Designing a minibinder against a Flavobacteriaceae CARDB domain-containing protein

The target is a CARDB domain-containing protein from Flavobacteriaceae, and the sequence used here may be just one domain of it.

Target sequence: MKFKRKMNTNKSILQSWLKKSLSLFSLLLICNLLIKCTNPDDDDPKPNIDLEAEEIVFSVVKTDDYNGMATIKGTIKNIGDDFASGEGQQIIYLYERSLGTPTSQLGTEVARKAFTSLAAGGTLDVSFSRNWNSASPAEGEFPPEYILVIGYDPDLYIDGNLNNDDTHHDNDKILVSGSGINALF

Starting binder, 92 residues: QKKKKGSSSPDIEITLTPNSDNPGEIQVITYRQSKNLPELLDSNNEIDILKIYLKELKELLEAMEKHGAPERAIERQKREIEIVEKTIEELQ

Here is the predicted structure of the unmutated complex.
């Protein structure tokens, strides 16, 4: 008779275990979410990765008719699936390049932003500000070019790419002339 | 595989945001990549690079004229186009 009569005390313990089991179930749900976030699986379906160098924007705060602080802002957009990667694998770059430089060469890096995630439809920006003299030869007549580039390798050795020239990425780069900055003066 | 002809839609769209206090002045310029993105041309030829630059200058001038930009800015843009056209001609 010991089996069922002791169950009255065990019912209280069982209710305690049921509450602990529900808490453990909630913890397991959190762990499953965290495992997905913190344990990248090479067997997972590859996402449709499609990050776009969407736009470059110029603005100026003028100090006089010819001089001011120019700001160059690049924006990338995720036009594919949700994106996530490890640290240091994904960087947006902004380059400044002398006019007449071959289009395969990027020039001088003037800004960067690292990222590890970007939701579908989401955007990130990077900006660079500099003094600008729209009457000068170097800025007014022969302005530099600006290039927004997405550095991207979610699955492979990033450090194995010795060339920042990603000429086969259709939409991961946008190039514009700094002549547009002059039009703001 | 044959890409779009050179007479197709431009790869980059230019938007001019007016200064609300002086409507002829341009406050912001936005360059947006077209959703019809042909493969970008890759060139190490100086004449071809300057032709690409010249196309951008002409597109900006057209946008500035439609916007009603100040005559000083229009004239500066036209002079820059002439300089680049002359440079291309001299290199040929």
């Amino acid at each position: 008779m010991k089996f069922k009569r002791k169950m009255n005390t065990n019912k209280s313990i069982l209710q305690s275990w049921l509450k602990k089991s529900l808490s453990l179930f909630s913890l397991l749900l959190i762990c499953n979410l965290l495992i997905k976030c913190t344990n990248p699986d090479d067997d997972d379906p590859k996402p449709n990765i499609d990050l776009e160098a969407e736009e470059i924007v110029f603005s100026v705060v003028k100090t006089d008719d010819y001089n001011g602080m120019a700001t160059i802002k690049g924006t990338i957009k995720n036009i594919g699936d949700d994106f996530a990667s490890g640290e240091g694998q994904q960087i947006i770059y902004l380059y400044e390049r002398s006019l007449g430089t071959p289009t395969s060469q990027l020039g001088t890096e003037v800004a960067r932003k690292a990222f590890t995630s970007l939701a579908a439809g989401g955007t990130l920006d990077v900006s660079f500000s500099r003094n600008w003299n729209s009457a000068s030869p170097a800025e007014g007549e022969f302005p530099p070019e600006y290039i927004l580039v997405i550095g991207y390798d979610p699955d492979l050795y990033i450090d194995g790419n010795l060339n920042n020239d990603d000429t086969h990425h259709d939409n991961d780069k946008i190039l514009v002339s700094g002549s547009g900055i002059n039009a703001l003066f | 595989q044959k890409k779009k002809k050179g007479s197709s839609s431009p790869d980059i769209e230019i938007t001019l945001t007016p200064n609300s206090d002086n409507p002829g002045e341009i406050q912001v310029i936005t360059y947006r990549q077209s959703k019809n993105l042909p493969e970008l041309l890759d060139s190490n030829n100086e004449i071809d690079i300057l032709k690409i630059y010249l196309k951008e200058l002409k597109e900006l001038l057209e946008a500035m004229e439609k916007h009603g930009a100040p005559e000083r800015a229009i004239e500066r843009q036209k002079r820059e186009i002439e300089i680049v056209e002359k440079t291309i001609e001299e290199l040929q």

The site centres on a target strand running from Ala53 to Lys62. Nearby lie a strand carrying Ile174, Val176 and Ser177, a short helix from Ser179 to Leu184, and a loop from Leu99 to Ser104. The starting binder pairs its second strand with the central target strand, backbone to backbone, and rests its first helix against target Leu99, Val176 and Ser177.

All structures and outcomes here come from computed predictions of the interface, not from measured affinities. Each round makes one or more swaps in the parent, the best binder so far.

1. Q27I+S43T+Y53I comes out far behind the starting design in the prediction. In the parent, loop residue Gln27 only grazes the target, Ser43 hydrogen-bonds through its backbone to target Thr103, and Tyr53 in the first helix lies against target Leu99 and Ser177. The variant cannot be placed reliably on the target. Losing the broad aromatic ring may matter, but the three swaps cannot be separated.

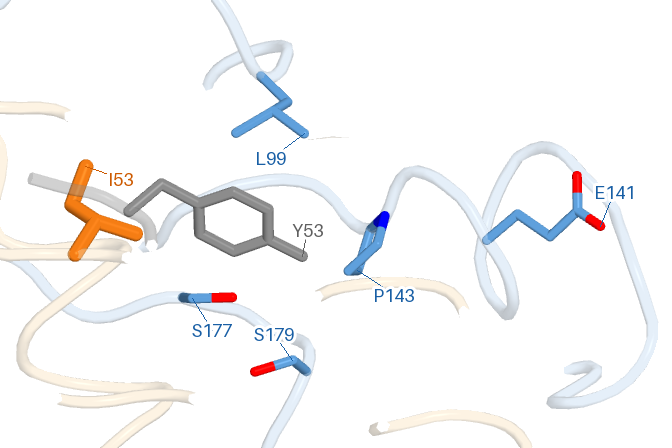
Y53I is overlaid on the parent's pose near target Leu99, Pro143 and Ser177, with the old side chain gray, the new one orange and target residues blue. The close-ups each come from a single predicted structure, whose polar contacts are dashed; the text goes by what most predictions agree on, which may be fewer bonds.

2. Q27G is predicted to improve binding and becomes the parent. Glycine, like glutamine, only brushes target Phe58, Ser59, Val60 and Leu184, while binder Arg32 gains a salt bridge to target Glu54. Removing the side chain may give this loop the room or flexibility to let the adjoining strand settle.

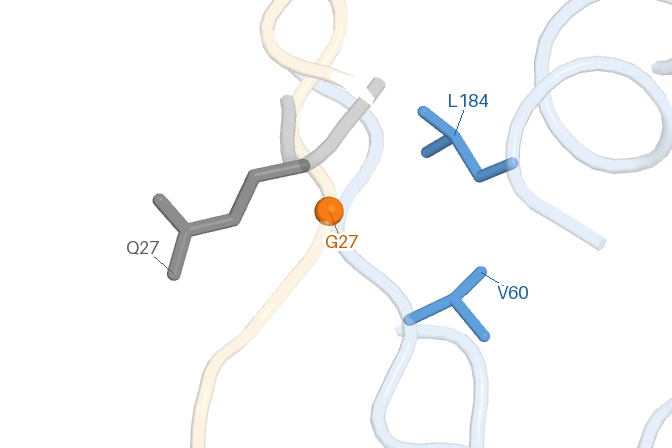
Q27G is shown with target Val60 and Leu184.

3. N44A gives a much poorer predicted binder and is dropped. Loop residue Asn44 rests on target Pro102, whereas alanine merely skims Thr103. Binder Ser43 loses its backbone pairing with Thr103, and binder Ile49 moves from target Gly100 to Thr103. Asparagine may therefore help hold the binder's loop in a shape that matches the target's.

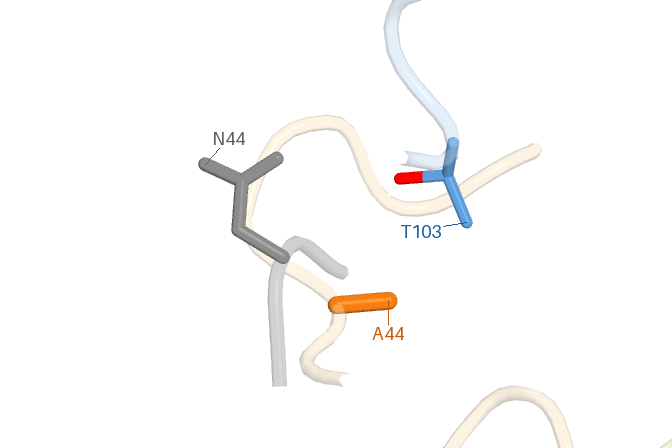
N44A appears near target Thr103, with the parent overlaid on the new pose.

4. E80K is predicted to destabilize the complex greatly, so the parent stays. Glu80, in the second helix, lies against target Glu141. Lysine instead hydrogen-bonds to the backbone of target Gly140, and binder Tyr53 gains a bond to the backbone of Glu141. A positive charge near a glutamate looks attractive on paper, and these contacts do not explain the loss.

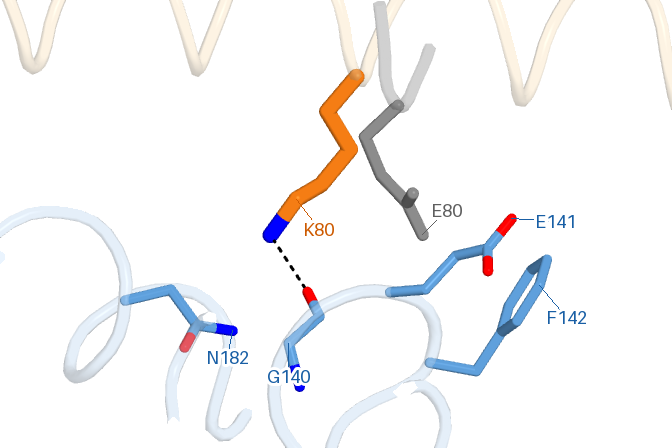
E80K is shown with target Gly140, Glu141, Phe142 and Asn182.

5. V28T+I29V+Q33P comes out ahead in the prediction, and all three swaps, which lie in the second strand, are carried forward. Thr28 settles against target Val57, which valine hardly reached. Val29 keeps the backbone bond to target Phe58 and the contacts with Gly180 and Leu184, and now also packs against Phe58. Pro33 gives up glutamine's hydrogen bonds to target Ala53, Glu54 and Asn171 and leans on Ile174, which binder Ile12 leaves. Binder Tyr31 gains a bond to the backbone of target Gly180. Closer nonpolar packing may outweigh the lost bonds, though no single swap can take the credit.

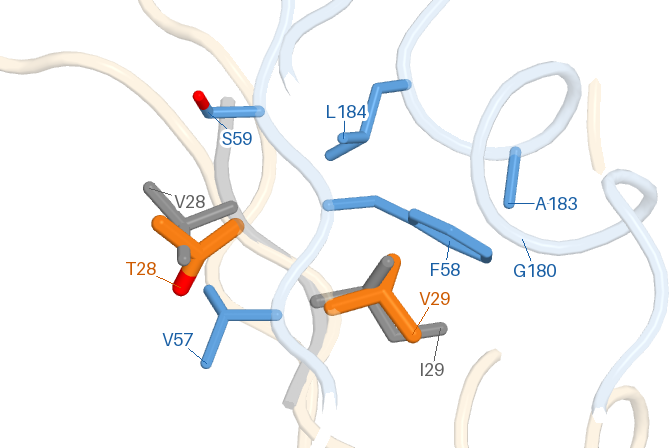
V28T+I29V is shown with target Val57, Phe58, Gly180 and Leu184.

6. Q77T leaves predicted binding about the same and is not kept. Gln77, in the second helix, has only a glancing contact with target Ser179, and threonine has no lasting partner. Binder Arg72 and Ala73 gain contacts, while binder Asn19 loses its hydrogen bond to the backbone of target Val60. Position 77 seems peripheral.

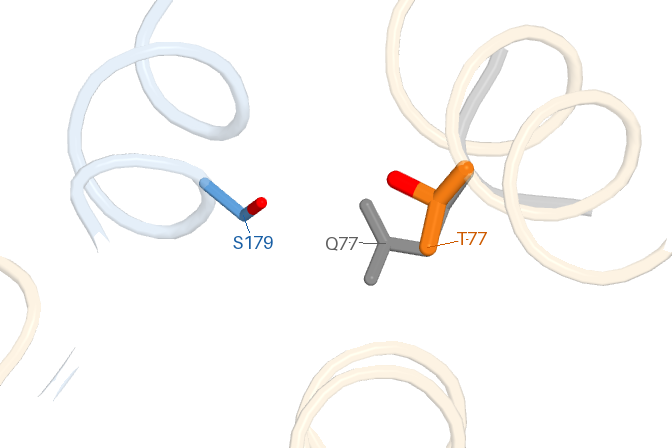
Q77T is shown with target Ser179.

7. With L16A+E56D+L57W, the design is far less likely to bind, by the model, and the parent stands. Leu16 in the first strand and Leu57 in the first helix scarcely meet the target, but Glu56 lies along target Val176 and Ser177 and hydrogen-bonds to the latter. No dependable arrangement of the complex emerges for the variant. Aspartate may be too short to keep those bonds, or the size changes at the leucines may upset the binder's fold.

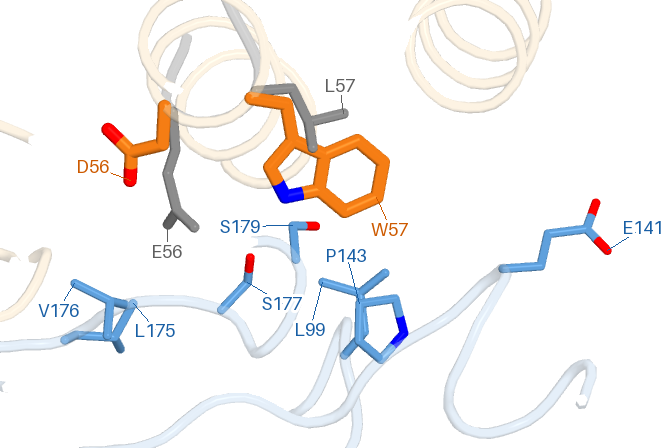
E56D+L57W is overlaid on the parent's pose near target Val176, Ser177 and Ser179.

8. G27M+T30M+L37W is predicted to impair binding severely and is discarded. In the parent, Thr30 on the pairing strand sits against target Glu55 and Val57, while loop residues Gly27 and Leu37 make only faint contact. The variant's position on the target is uncertain. All three swaps add bulk, so crowding is plausible, but it cannot be pinned on one of them.

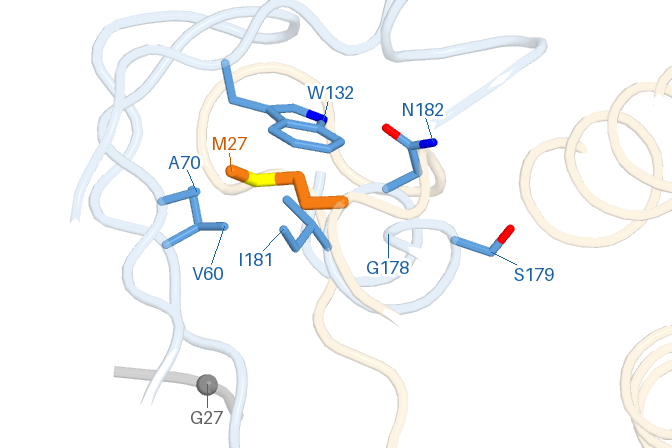
G27M is overlaid on the parent's pose, with target residues including Val60, Ser179 and Ile181.

9. Q1N makes no real difference to the prediction, and the parent is retained. Neither amide side chain holds a contact with the target from this loop at the very start of the binder, which probably explains the indifference.

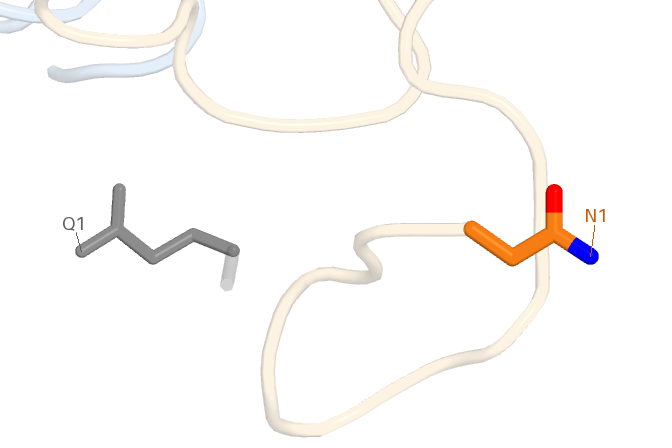
Q1N is shown with the parent overlaid on the new pose and no target residue near enough to draw.

10. T28L comes out about level with the parent in the prediction and is not adopted. Leucine keeps this strand position's contact with target Val57 and also reaches Ser59. Binder Glu25 gains a salt bridge to target Lys62, and binder Ile26 and Asn44 gain packing, but Asn19 loses its bonds to the backbone of target Val60 and Leu184. The gains and losses may cancel.

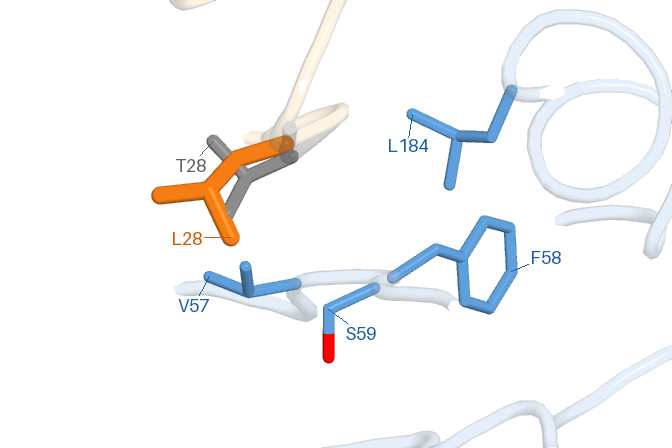
T28L is shown with target Val57, Phe58, Ser59 and Leu184.

11. I26V+R32L+I49V is a far poorer predicted binder and is set aside. In the loop, Val26 engages more than isoleucine did, pairing its backbone with target Val60 and touching Lys62 and Leu184. On the strand, however, Leu32 can only rest against target Glu55, where arginine formed a salt bridge. In the first helix, the shorter Val49 loses the contact with target Gly100, and binder Glu56 also loses a hydrogen bond to target Ser177. The lost charge pairing and helix contacts may together cost more than the new contacts return.

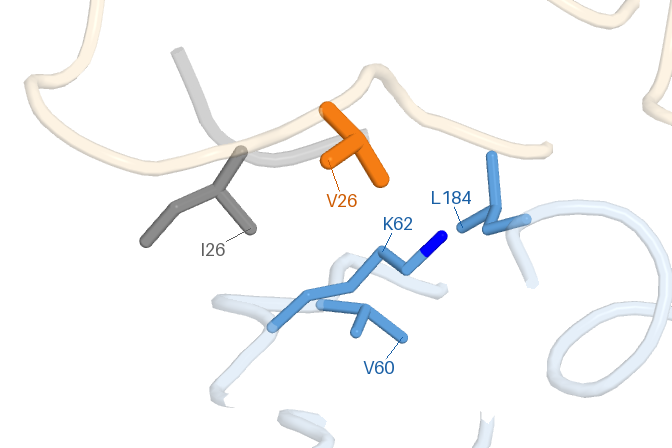
I26V appears near target Val60, Lys62 and Leu184, with the parent overlaid on the new pose.

12. I26M+K35W+D42S falls far behind in the prediction, leaving the parent unchanged. All three positions are in binder loops. Ile26 skims target Ser59 to Val61, Asp42 skims Thr103, and Lys35 has no regular partner. The model finds no convincing placement for the variant, and such sparse contacts do not explain why. Altered loop shape is one possibility.

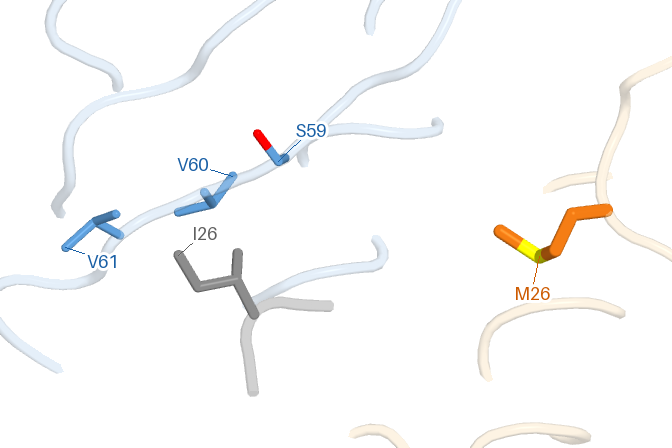
I26M is overlaid on the parent's pose near target Ser59, Val60 and Val61.

13. Q1V+K3T+L41Y is about as likely to bind as the parent, by the model, and is not carried forward. Positions 1 and 3 have no stable target contact before or after. Loop residue Leu41 presses on target Thr103 and bonds to it through its backbone, whereas tyrosine only grazes it. As in round 10, binder Glu25 and Ile26 gain contacts while Asn19 loses its bonds, so the interface seems able to trade contacts at its edges.

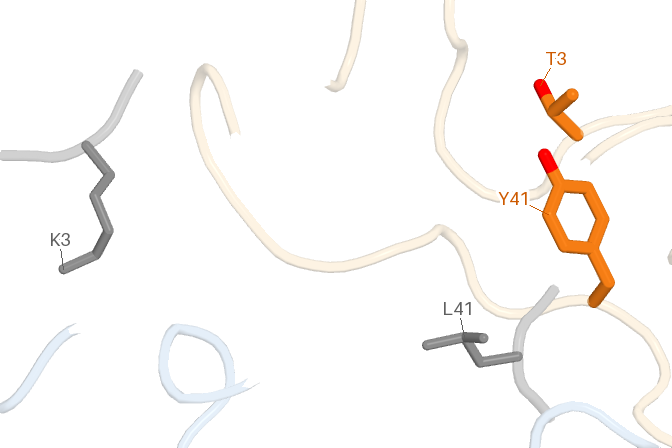
K3T+L41Y is shown with the parent overlaid on the new pose and no target residue within drawing range.

14. L57K has little effect on the predicted stability of the complex, so the parent remains. Lysine, in the first helix, hydrogen-bonds to target Ser179, which leucine barely reached. Binder Tyr53 gains a bond to the backbone of target Glu141, binder Ile83 and Val84 meet target Phe142, and Asn19 loses its bond to target Val60. New hydrogen bonds often just replace bonds to water, which may be why these bring no net gain.

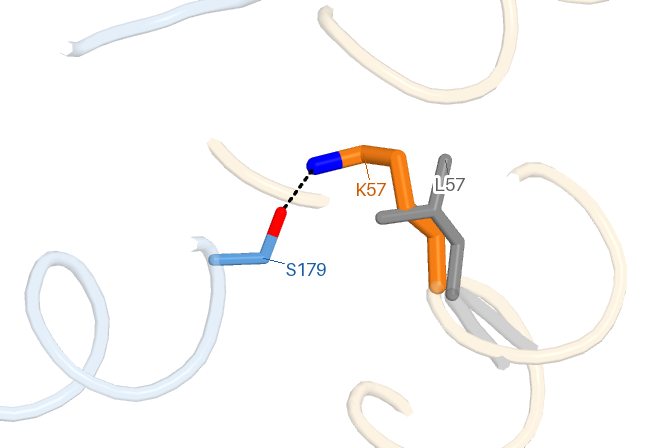
L57K is shown with target Ser179.

15. E56I is predicted to impair binding and is not kept. Glu56, in the first helix, packs against target Val176 and Ser177 and hydrogen-bonds to both the backbone and side chain of Ser177. Isoleucine's side chain cannot form such bonds and only brushes Ser177 and Ser179. The binder shifts on the target, with Tyr53 leaving Ser177 and Asn19 losing its bonds. This single swap suggests that glutamate helps anchor the helix, which is also consistent with round 7.

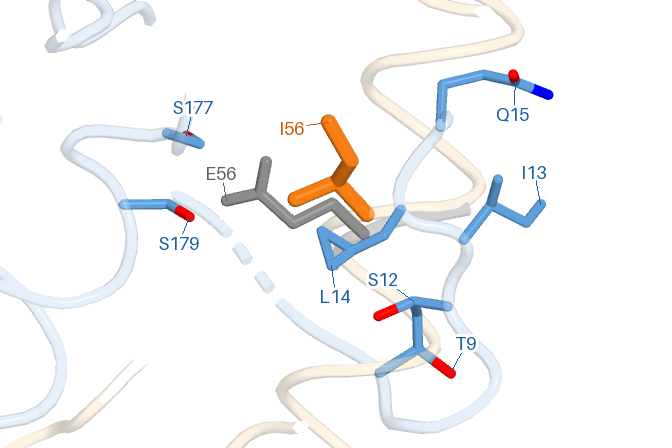
E56I appears with target residues including Ser177 and Ser179, with the parent overlaid on the new pose.

The best design overall is the one from round 5, carrying Q27G+V28T+I29V+Q33P. It is a far better predicted binder than the start, and its interface is modelled with confidence.

Final sequence: QKKKKGSSSPDIEITLTPNSDNPGEIGTVTYRPSKNLPELLDSNNEIDILKIYLKELKELLEAMEKHGAPERAIERQKREIEIVEKTIEELQ

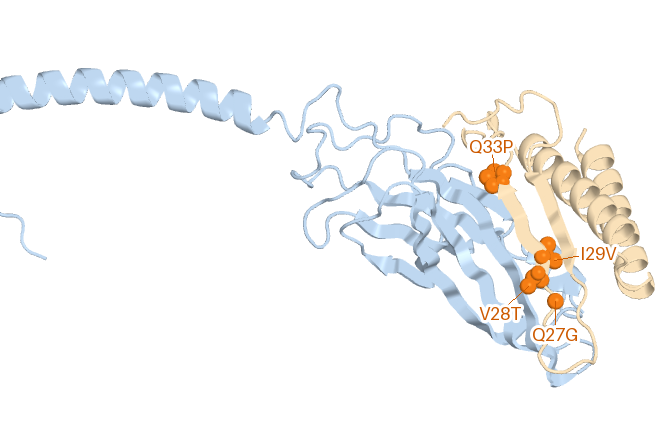
The whole final complex is shown with the target pale blue, the binder pale orange and the side chains that differ from the start as orange spheres.

The predictions favor a binder strand that pairs with target Phe58 and Ile56 through the backbones of positions 29 and 31. Glycine at 27 leads into it, and either threonine or leucine suits 28. Val29, the aromatic Tyr31 and Pro33 cover a nonpolar surface formed by target Phe58, Ile174, Val176 and Leu184. The compact Thr30 and the positively charged Arg32 face target Glu55, although the evidence for both comes from combined swaps.

Away from the strand, the predictions favor a hydrogen-bonding glutamate at binder position 56 for target Ser177, asparagine at 44 by the target's Pro102 and Thr103 loop, and glutamate over lysine at 80. Binder Ile49 and Tyr53 supply packing, though neither is tested alone. The changes to avoid are alanine at 44, isoleucine at 56, lysine at 80, and several bulky additions at once in and around the pairing strand. Extra contacts alone do not make a better predicted binder.